# Minibinder design against Mucispirillum PolC-type DNA polymerase III

Target sequence: MRNTPFNQLTYTVIDTETTGYSPKYAKMVEIAAVKIYPDYQIDYNDTFSALINPEIDIPYNAYKIHRISNEMVQDKPLIHEVLPSFLSFASKSIIVGHNINFDMRFIEYEAACCLLELPFSCSIDTLKIAKKAVPGLSAYKLDNLINYFNINISLPENDRHRALFDAVNTAIILTECFKILEKQGICNISHL

Starting binder: MSKKRSYREELRILEQELEEFMFRIAKYIEDNFDDDFDDEDTIELFDLLDEILHVIRQELKKQ

The two are predicted to dock like this:
């Protein structure tokens, strides 16, 4: 596994939206994921997307960022109903995200509360990969990398900050960064 | 002039001010440090601020 080239692995690229910053008191309101199959094949039809009822009011500052309102989530499943399906979707793959420790703190907390085991042996942070692949940028947040790689995907504009849009952009960024690293002779996860 | 605020009114003001303070810090970190949530001090800061916010919200629920 660790000596397998980047282009021969399967990845699940995730993103979440939350009510705040700490998993103990903040809750997820959306989780999304997209698969990357061998040869960097992003399957836009093999996705996971769920709005989640956080059982608390969504603060206005969080709403300003992701545009998910109390009304949108009040009739949606609870995290314990969503998480098993998400973990099944992500099984047998490497978990990926931009600044992924933020998302993993929430997933790990909720999995522990639900008495669920995480199937992930390793994770990849596209922020760290981008710093290695394209050093010297002024910023490495998602929007900056979308602009740098000139990524233009056809999603509704109102969903720009929605988790699936971000997961798909993150997937494209990962593949672009891996192609750059491959040209430098860095082809395996064990050599990152 | 100023009028005397009730205890509940003061707690609502504190809740709003703390939320805005956390948003401003998060924005500052995002703009200057790439929102690196691997930093233990940053994580601890937000965990502490969220705990204070939680206590205020629990007090607001009391009748």
């Amino acid at each position: 596994m660790r000596n397998t080239p980047f282009n021969q692995l399967t990845y699940t690229v995730i993103d979440t939206e939350t009510t705040g910053y700490s998993p103990k008191y903040a809750k997820m309101v959306e989780i999304a994921a997209v698969k990357i199959y061998p040869d960097y094949q992003i399957d836009y039809n093999d996705t996971f997307s769920a709005l989640i009822n956080p059982e608390i009011d969504i603060p206005y500052n969080a709403y300003k960022i992701h545009r998910i309102s109390n009304e949108m989530v009040q009739d949606k499943p609870l995290i314990h109903e969503v998480l098993p399906s998400f973990l099944s979707f992500a099984s047998k793959s490497i978990i990926v995200g931009h600044n992924i420790n933020f998302d993993m703190r929430f997933i790990e907390y909720e999995a522990a509360c639900c008495l669920l085991e995480l199937p992930f042996s390793c994770s990849i942070d596209t922020l760290k990969i981008a710093k290695k692949a394209v050093p010297g940028l002024s910023a490495y947040k998602l929007d900056n990398l979308i602009n740098y790689f000139n990524i233009n995907i056809s999603l509704p504009e109102n969903d720009r900050h929605r988790a699936l849009f971000d997961a798909v952009n993150t997937a494209i960024i990962l593949t672009e960064c891996f192609k750059i690293l491959e040209k430098q002779g860095i082809c395996n996860i064990s050599h990152l | 002039m100023s009028k005397k605020r009730s205890y509940r009114e003061e707690l609502r003001i504190l809740e709003q001010e703390l939320e805005e303070f956390m948003f401003r810090i998060a924005k500052y970190i995002e703009d200057n440090f790439d929102d690196d949530f691997d930093d233990e001090d940053t994580i601890e800061l937000f965990d502490l601020l969220d705990e204070i916010l939680h206590v205020i919200r629990q007090e607001l629920k009391k009748q």

The target sequence may be a single domain of the polymerase. The site presents the aromatic residues Y21, Y25 and F102, the polar S22, N61, N99 and N101, and the basic R105, K128, K131 and K141. The 63-residue binder meets it with two helices and their connecting loop. Helix 1 lies against target Y21, N61, I65 and K141, the loop reaches F102, K128 and K131, and helix 2 covers Y21, S22, Y25 and R105.

All structures and binding effects here are computed estimates, presumably sensible but never measured. Each candidate is made from the incumbent, the best design so far, and compared with it.

## 1. D36E, I43D, F46W, D50Q

The predicted effect is strongly negative. The model cannot place this candidate reliably, so only the old contacts are informative. Binder I43 rests on target R105, F46 on Y21, and D50 hydrogen bonds to the S22 backbone, while D36 only grazes N99. Trading a hydrophobic contact for a charge, enlarging the ring and removing the acid at 50 could each disturb helix 2.

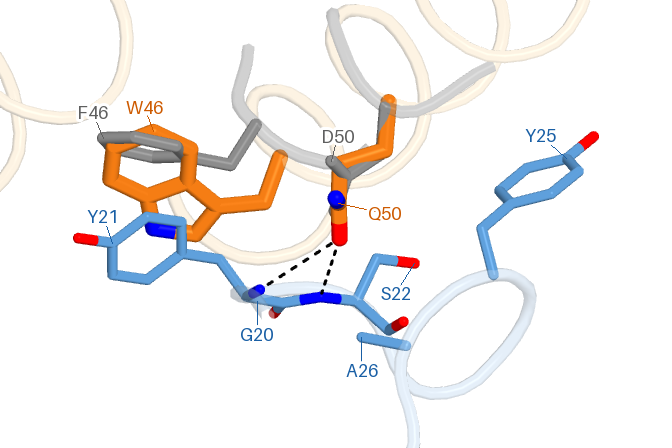
Binder changes D50Q and F46W near target Y21, S22 and Y25, with old side chains in gray, new ones in orange and target residues in blue. Here and below, any dashes link polar atoms that lie close in one sampled model; the discussion ignores those that don't recur across predictions.

## 2. D38Q, D47L, D50E, H54R

This candidate is expected to be a much weaker binder, and its position on the target is uncertain. In the incumbent, D38 and D47 form salt bridges with target K128 and R105, D47 and D50 hydrogen bond to S22, and H54 lies against Y25. Glutamine and leucine cannot supply those salt bridges, a plausible cost, though no change is isolated.

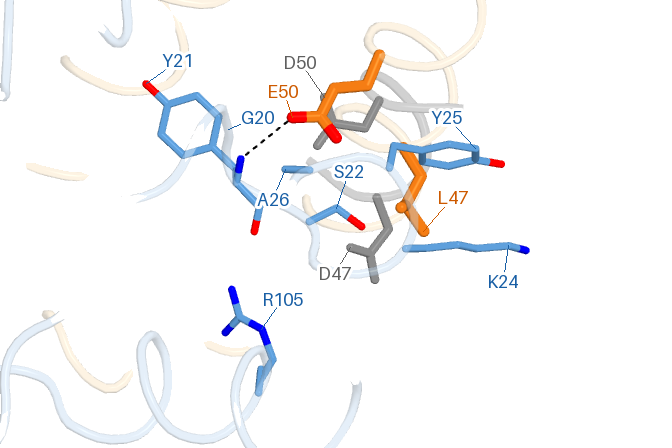
Binder changes D50E and D47L near target S22, Y25 and R105.

## 3. D34F, D35T, F37T, E51L

Together these are predicted to impair binding. Binder F37 contacts target Y21 and F102 and makes a backbone hydrogen bond to N101, whereas T37 only brushes N99 and D125. F34 gives up the K131 salt bridge and the Y140 contacts for a backbone hydrogen bond to K131. T35 stays peripheral, L51 keeps the Y25 contact, and binder F23 loses N61. The loosened loop is the likeliest cause.

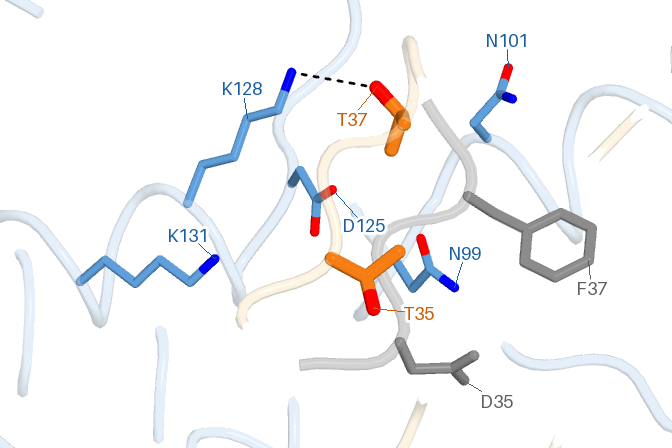
Binder changes F37T and D35T near target N99, D125 and K131, with the old binder overlaid on the new pose.

## 4. F23Y, D38G, F46Y, E51T

The set is predicted to be highly deleterious. Binder Y23 keeps target I65 but loses N61, G38 has no side chain to pair with K128, and F37 loses its backbone bond to N101. Y46 and T51 still contact Y21 and Y25, and the E19 backbone gains a hydrogen bond to N61. The losses point toward the loop and position 23, but hardly explain so large a drop.

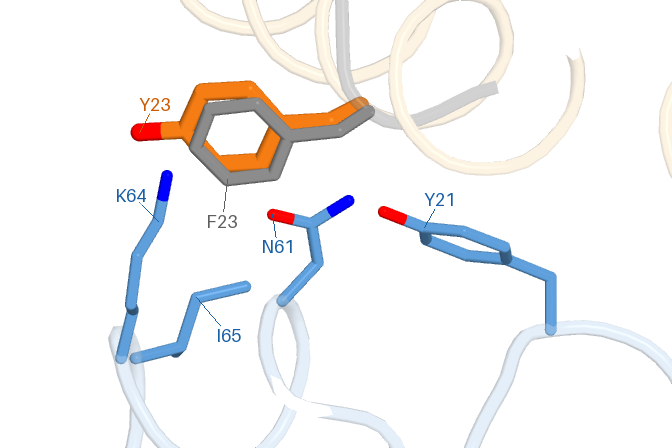
Binder change F23Y among target Y21, N61, K64 and I65.

## 5. E19D, D31E, D38F, I43L

A weaker binder is expected. F38 abandons the salt bridge with target K128 and settles against Y21 and F102, while binder F37 loses F102 and its bond to N101, suggesting that the rings compete for one spot. E31 fails to hold the salt bridge D31 makes with K141. L43 keeps R105, and D19 turns a marginal contact with N61 into a hydrogen bond.

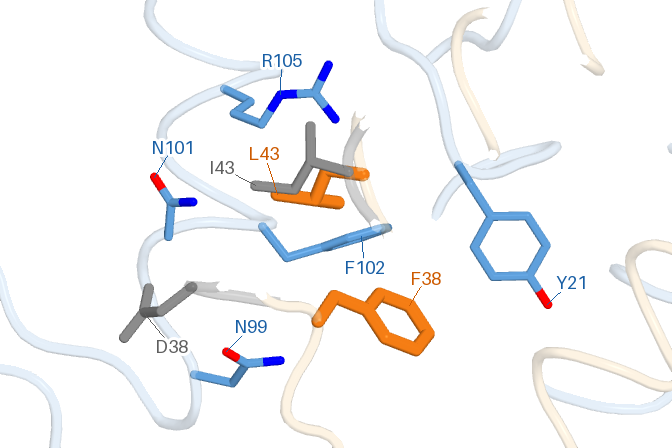
Binder changes D38F and I43L near target Y21, F102 and R105, with the old binder overlaid on the new pose.

## 6. E30L, F37N, D38E, F46L

These changes are predicted to impair binding severely, and no dependable pose emerges. They remove both binder rings that meet target Y21, one of which also covers F102, and alter the residues facing K141 and K128. The lost aromatic surface is a reasonable suspect.

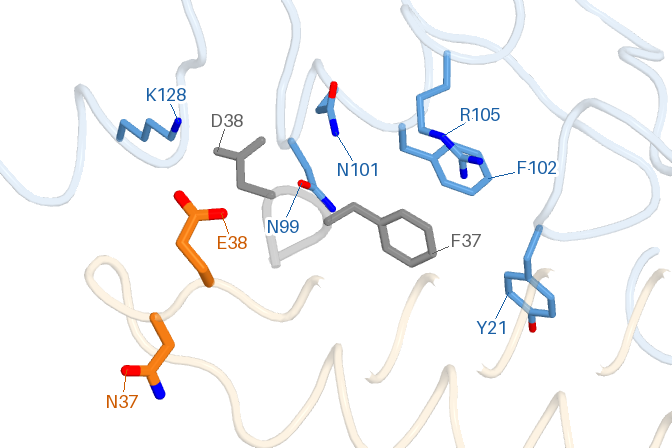
Binder changes D38E and F37N near target Y21, F102 and K128, with the candidate overlaid on the earlier design's pose.

## 7. E19D, D50E

The predicted effect is positive, and this candidate becomes the incumbent. Binder D19 hydrogen bonds to target N61, which E19 scarcely reaches. E50, one methylene longer than aspartate, keeps the S22 contacts while adding a hydrogen bond to the Y21 backbone and packing against Y25. Either or both may be responsible. Each has appeared in a losing candidate, where its companions presumably outweighed any benefit.

In this model, binder E20 also hydrogen bonds to target N61 and D36 to N99, while R57 rests on P59.

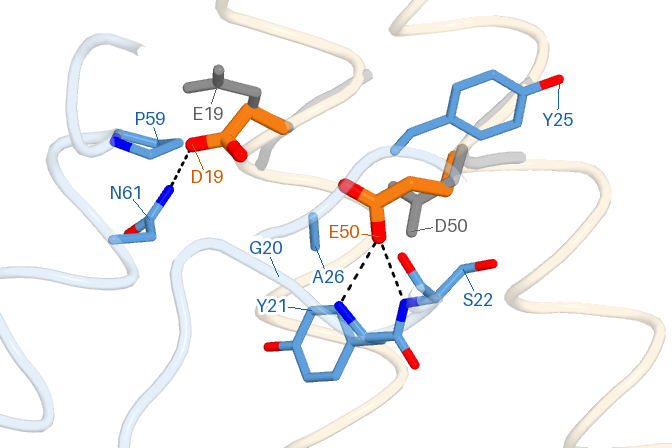
Binder changes D50E and E19D with target Y21, S22, Y25 and N61.

## 8. H54L, R57P

The pair is expected to give a far weaker binder. L54 still lies against target Y25, but P57 drops the contact with P59. Proline lacks a backbone NH and may distort the end of helix 2. Distant contacts shift too: binder F37 loses its bond to N101, while E30 gains a salt bridge with K141 and D34 reaches N99 and A139. Those gains evidently do not compensate.

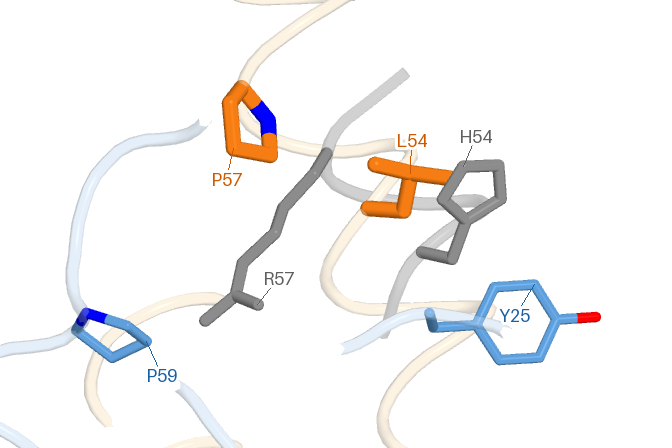
Binder changes H54L and R57P beside target Y25 and P59.

## 9. E20D, M22K, E30I, D41E

This combination is predicted to be deleterious. Binder D20, K22 and I30 retain their respective contacts with target N61, Y21 and K141, and position 41 stays off the interface. F23 gains Y21 and A62, while E50 loses its bond to the S22 backbone. The contacts explain little, though lysine may suit the Y21 ring less well than methionine, and isoleucine offers K141 no opposite charge.

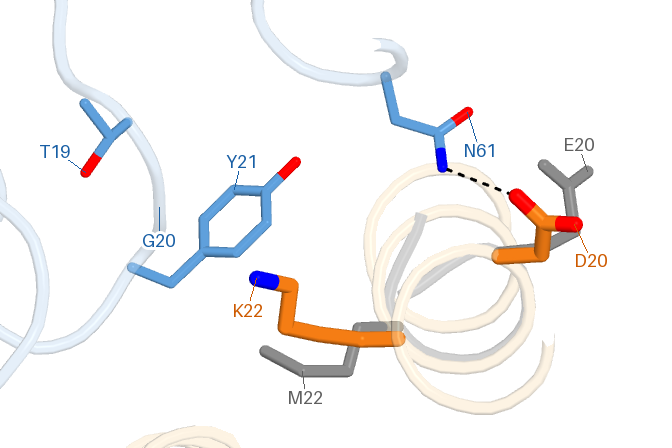
Binder changes M22K and E20D near target Y21 and N61.

## 10. F23T, E30D

The predicted effect is negative. Both side chains shrink and fall short of their partners. Binder T23 only skims target Y21 and N61, where phenylalanine covers N61 and I65, and D30 hardly reaches K141. Binder E20 also loses its hydrogen bond to N61, suggesting that the ring at 23 helps seat helix 1.

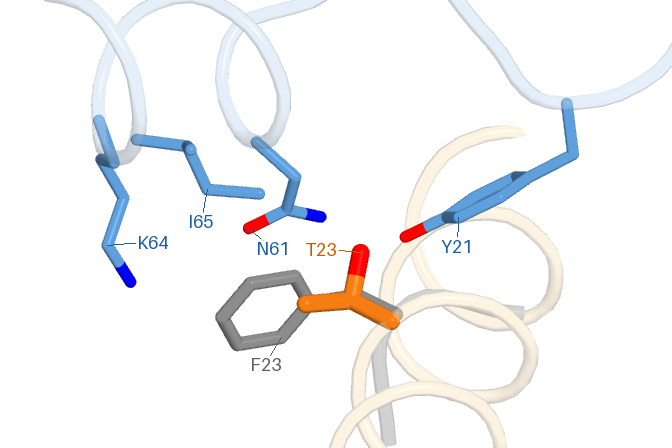
Binder change F23T with target Y21, N61 and I65.

## 11. E20D, D36T, F37Y, D41E

This candidate is expected to be a stronger binder and takes over as the incumbent. Y37 keeps the backbone bond to target N101 and the packing against F102, but not Y21. D20 preserves the N61 hydrogen bond, T36 lets go of N99, E41 stays clear of the target, and binder E30 slips from K141. The contacts do not explain the gain. E20D and D41E also occur in candidate 9, which hints at the loop changes here without isolating them.

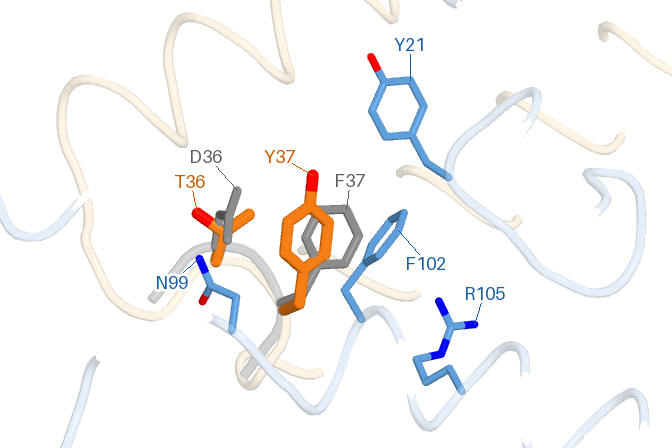
Binder changes F37Y and D36T near target Y21, N99 and F102.

## 12. Y37W, R57H

The pair is predicted to be neutral, so the incumbent stays. The larger W37 regains target Y21 while keeping F102 and N101. H57 loses P59, and binder E50 loses its bonds to the Y21 and S22 backbone. Gains and losses may cancel, and position 37 appears to have room for tryptophan.

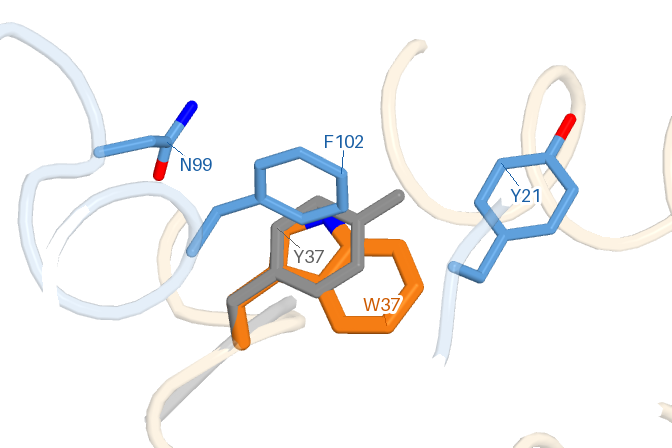
Binder change Y37W near target Y21, N99 and F102.

## 13. M22Y, F23E, E30Q, D47N

A large negative effect is predicted, with no trustworthy placement on the target. E23 puts a charge where a ring meets target I65, and N47 removes the charge that pairs with R105. Y22 adds bulk beside target Y21, while Q30 replaces a residue with only a faint K141 contact. The changes at 23 and 47 echo earlier setbacks and seem the likeliest causes.

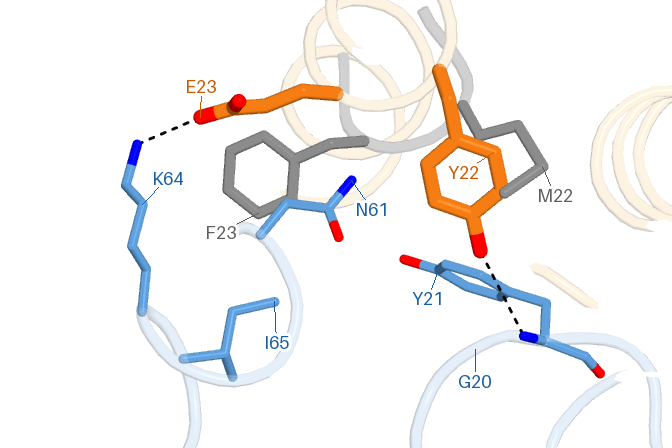
Binder changes F23E and M22Y near target Y21, N61 and I65.

## 14. E50R, E51N

These changes are predicted to impair binding greatly, again leaving the pose unresolved. In the incumbent, E50 hydrogen bonds to the backbone of target Y21 and S22, and both glutamates lie against Y25. A carboxylate accepts hydrogen bonds from backbone NH groups, which arginine's side chain cannot do. That reversal probably matters, although the shorter N51 may contribute.

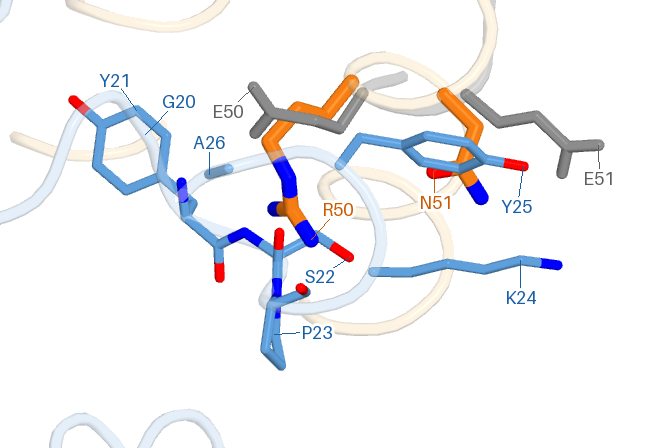
Binder changes E50R and E51N near target Y21, S22 and Y25, with the candidate overlaid on the earlier design's pose.

## 15. F23L, Y37P

The candidate is expected to bind more weakly. Binder L23 keeps target N61 but trades I65 for K64. P37 holds neither F102 nor N101, plausibly because it lacks both an aromatic ring and a backbone NH. Helix 1 rearranges its contacts: binder D19 and M22 make new ones with N61 and I29 with Y21, while D20 loses N61 and A26 loses Y21.

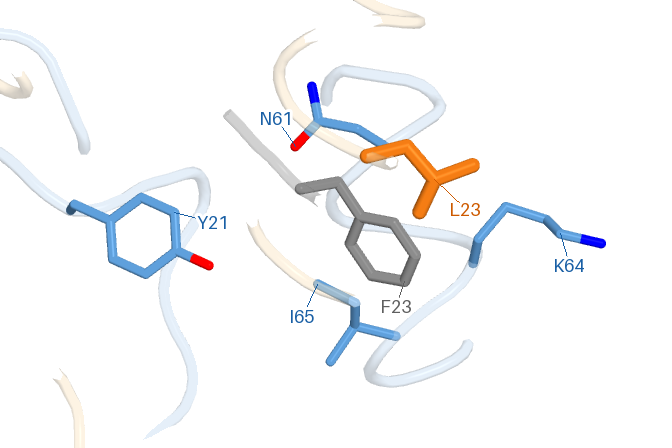
Binder change F23L among target N61, K64 and I65.

## The final design and what the target wants

Candidate 11 is the best overall, carrying E19D, E20D, D36T, F37Y, D41E and D50E. It is predicted to be a much stronger binder than the starting design, with a confidently modelled interface.

Final binder: MSKKRSYREELRILEQELDDFMFRIAKYIEDNFDDTYDDEETIELFDLLEEILHVIRQELKKQ

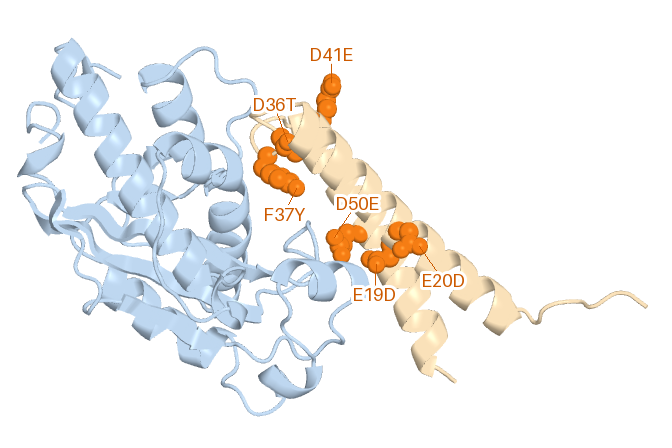
The final complex, with the target in pale blue, the binder in pale orange and side chains that differ from the start as orange spheres.

Every candidate combines changes, so preferences at single positions are inferences. The predictions favor aromatic binder residues at three places: F23 against target N61 and I65, a ring at 37 against F102, and F46 against Y21. Position 37 appears to accept phenylalanine, tyrosine or tryptophan, whereas every candidate replacing F23 or F46 fares worse. Binder M22 and A26 complete the packing around Y21, with I43 against R105, E51 and H54 against Y25, and R57 against P59.

Around these contacts, the predictions favor acids of suitable reach. Binder E50 meets the Y21 and S22 backbone, and D19 and D20 hydrogen bond to N61. D31, D34, D38 and D47 pair with target K141, K131, K128 and R105 respectively. They disfavor neutralizing these salt bridges, putting a positive charge at 50, placing small or polar non-aromatic residues at 23 or 37, adding a competing ring at 38, and introducing proline at 37 or 57.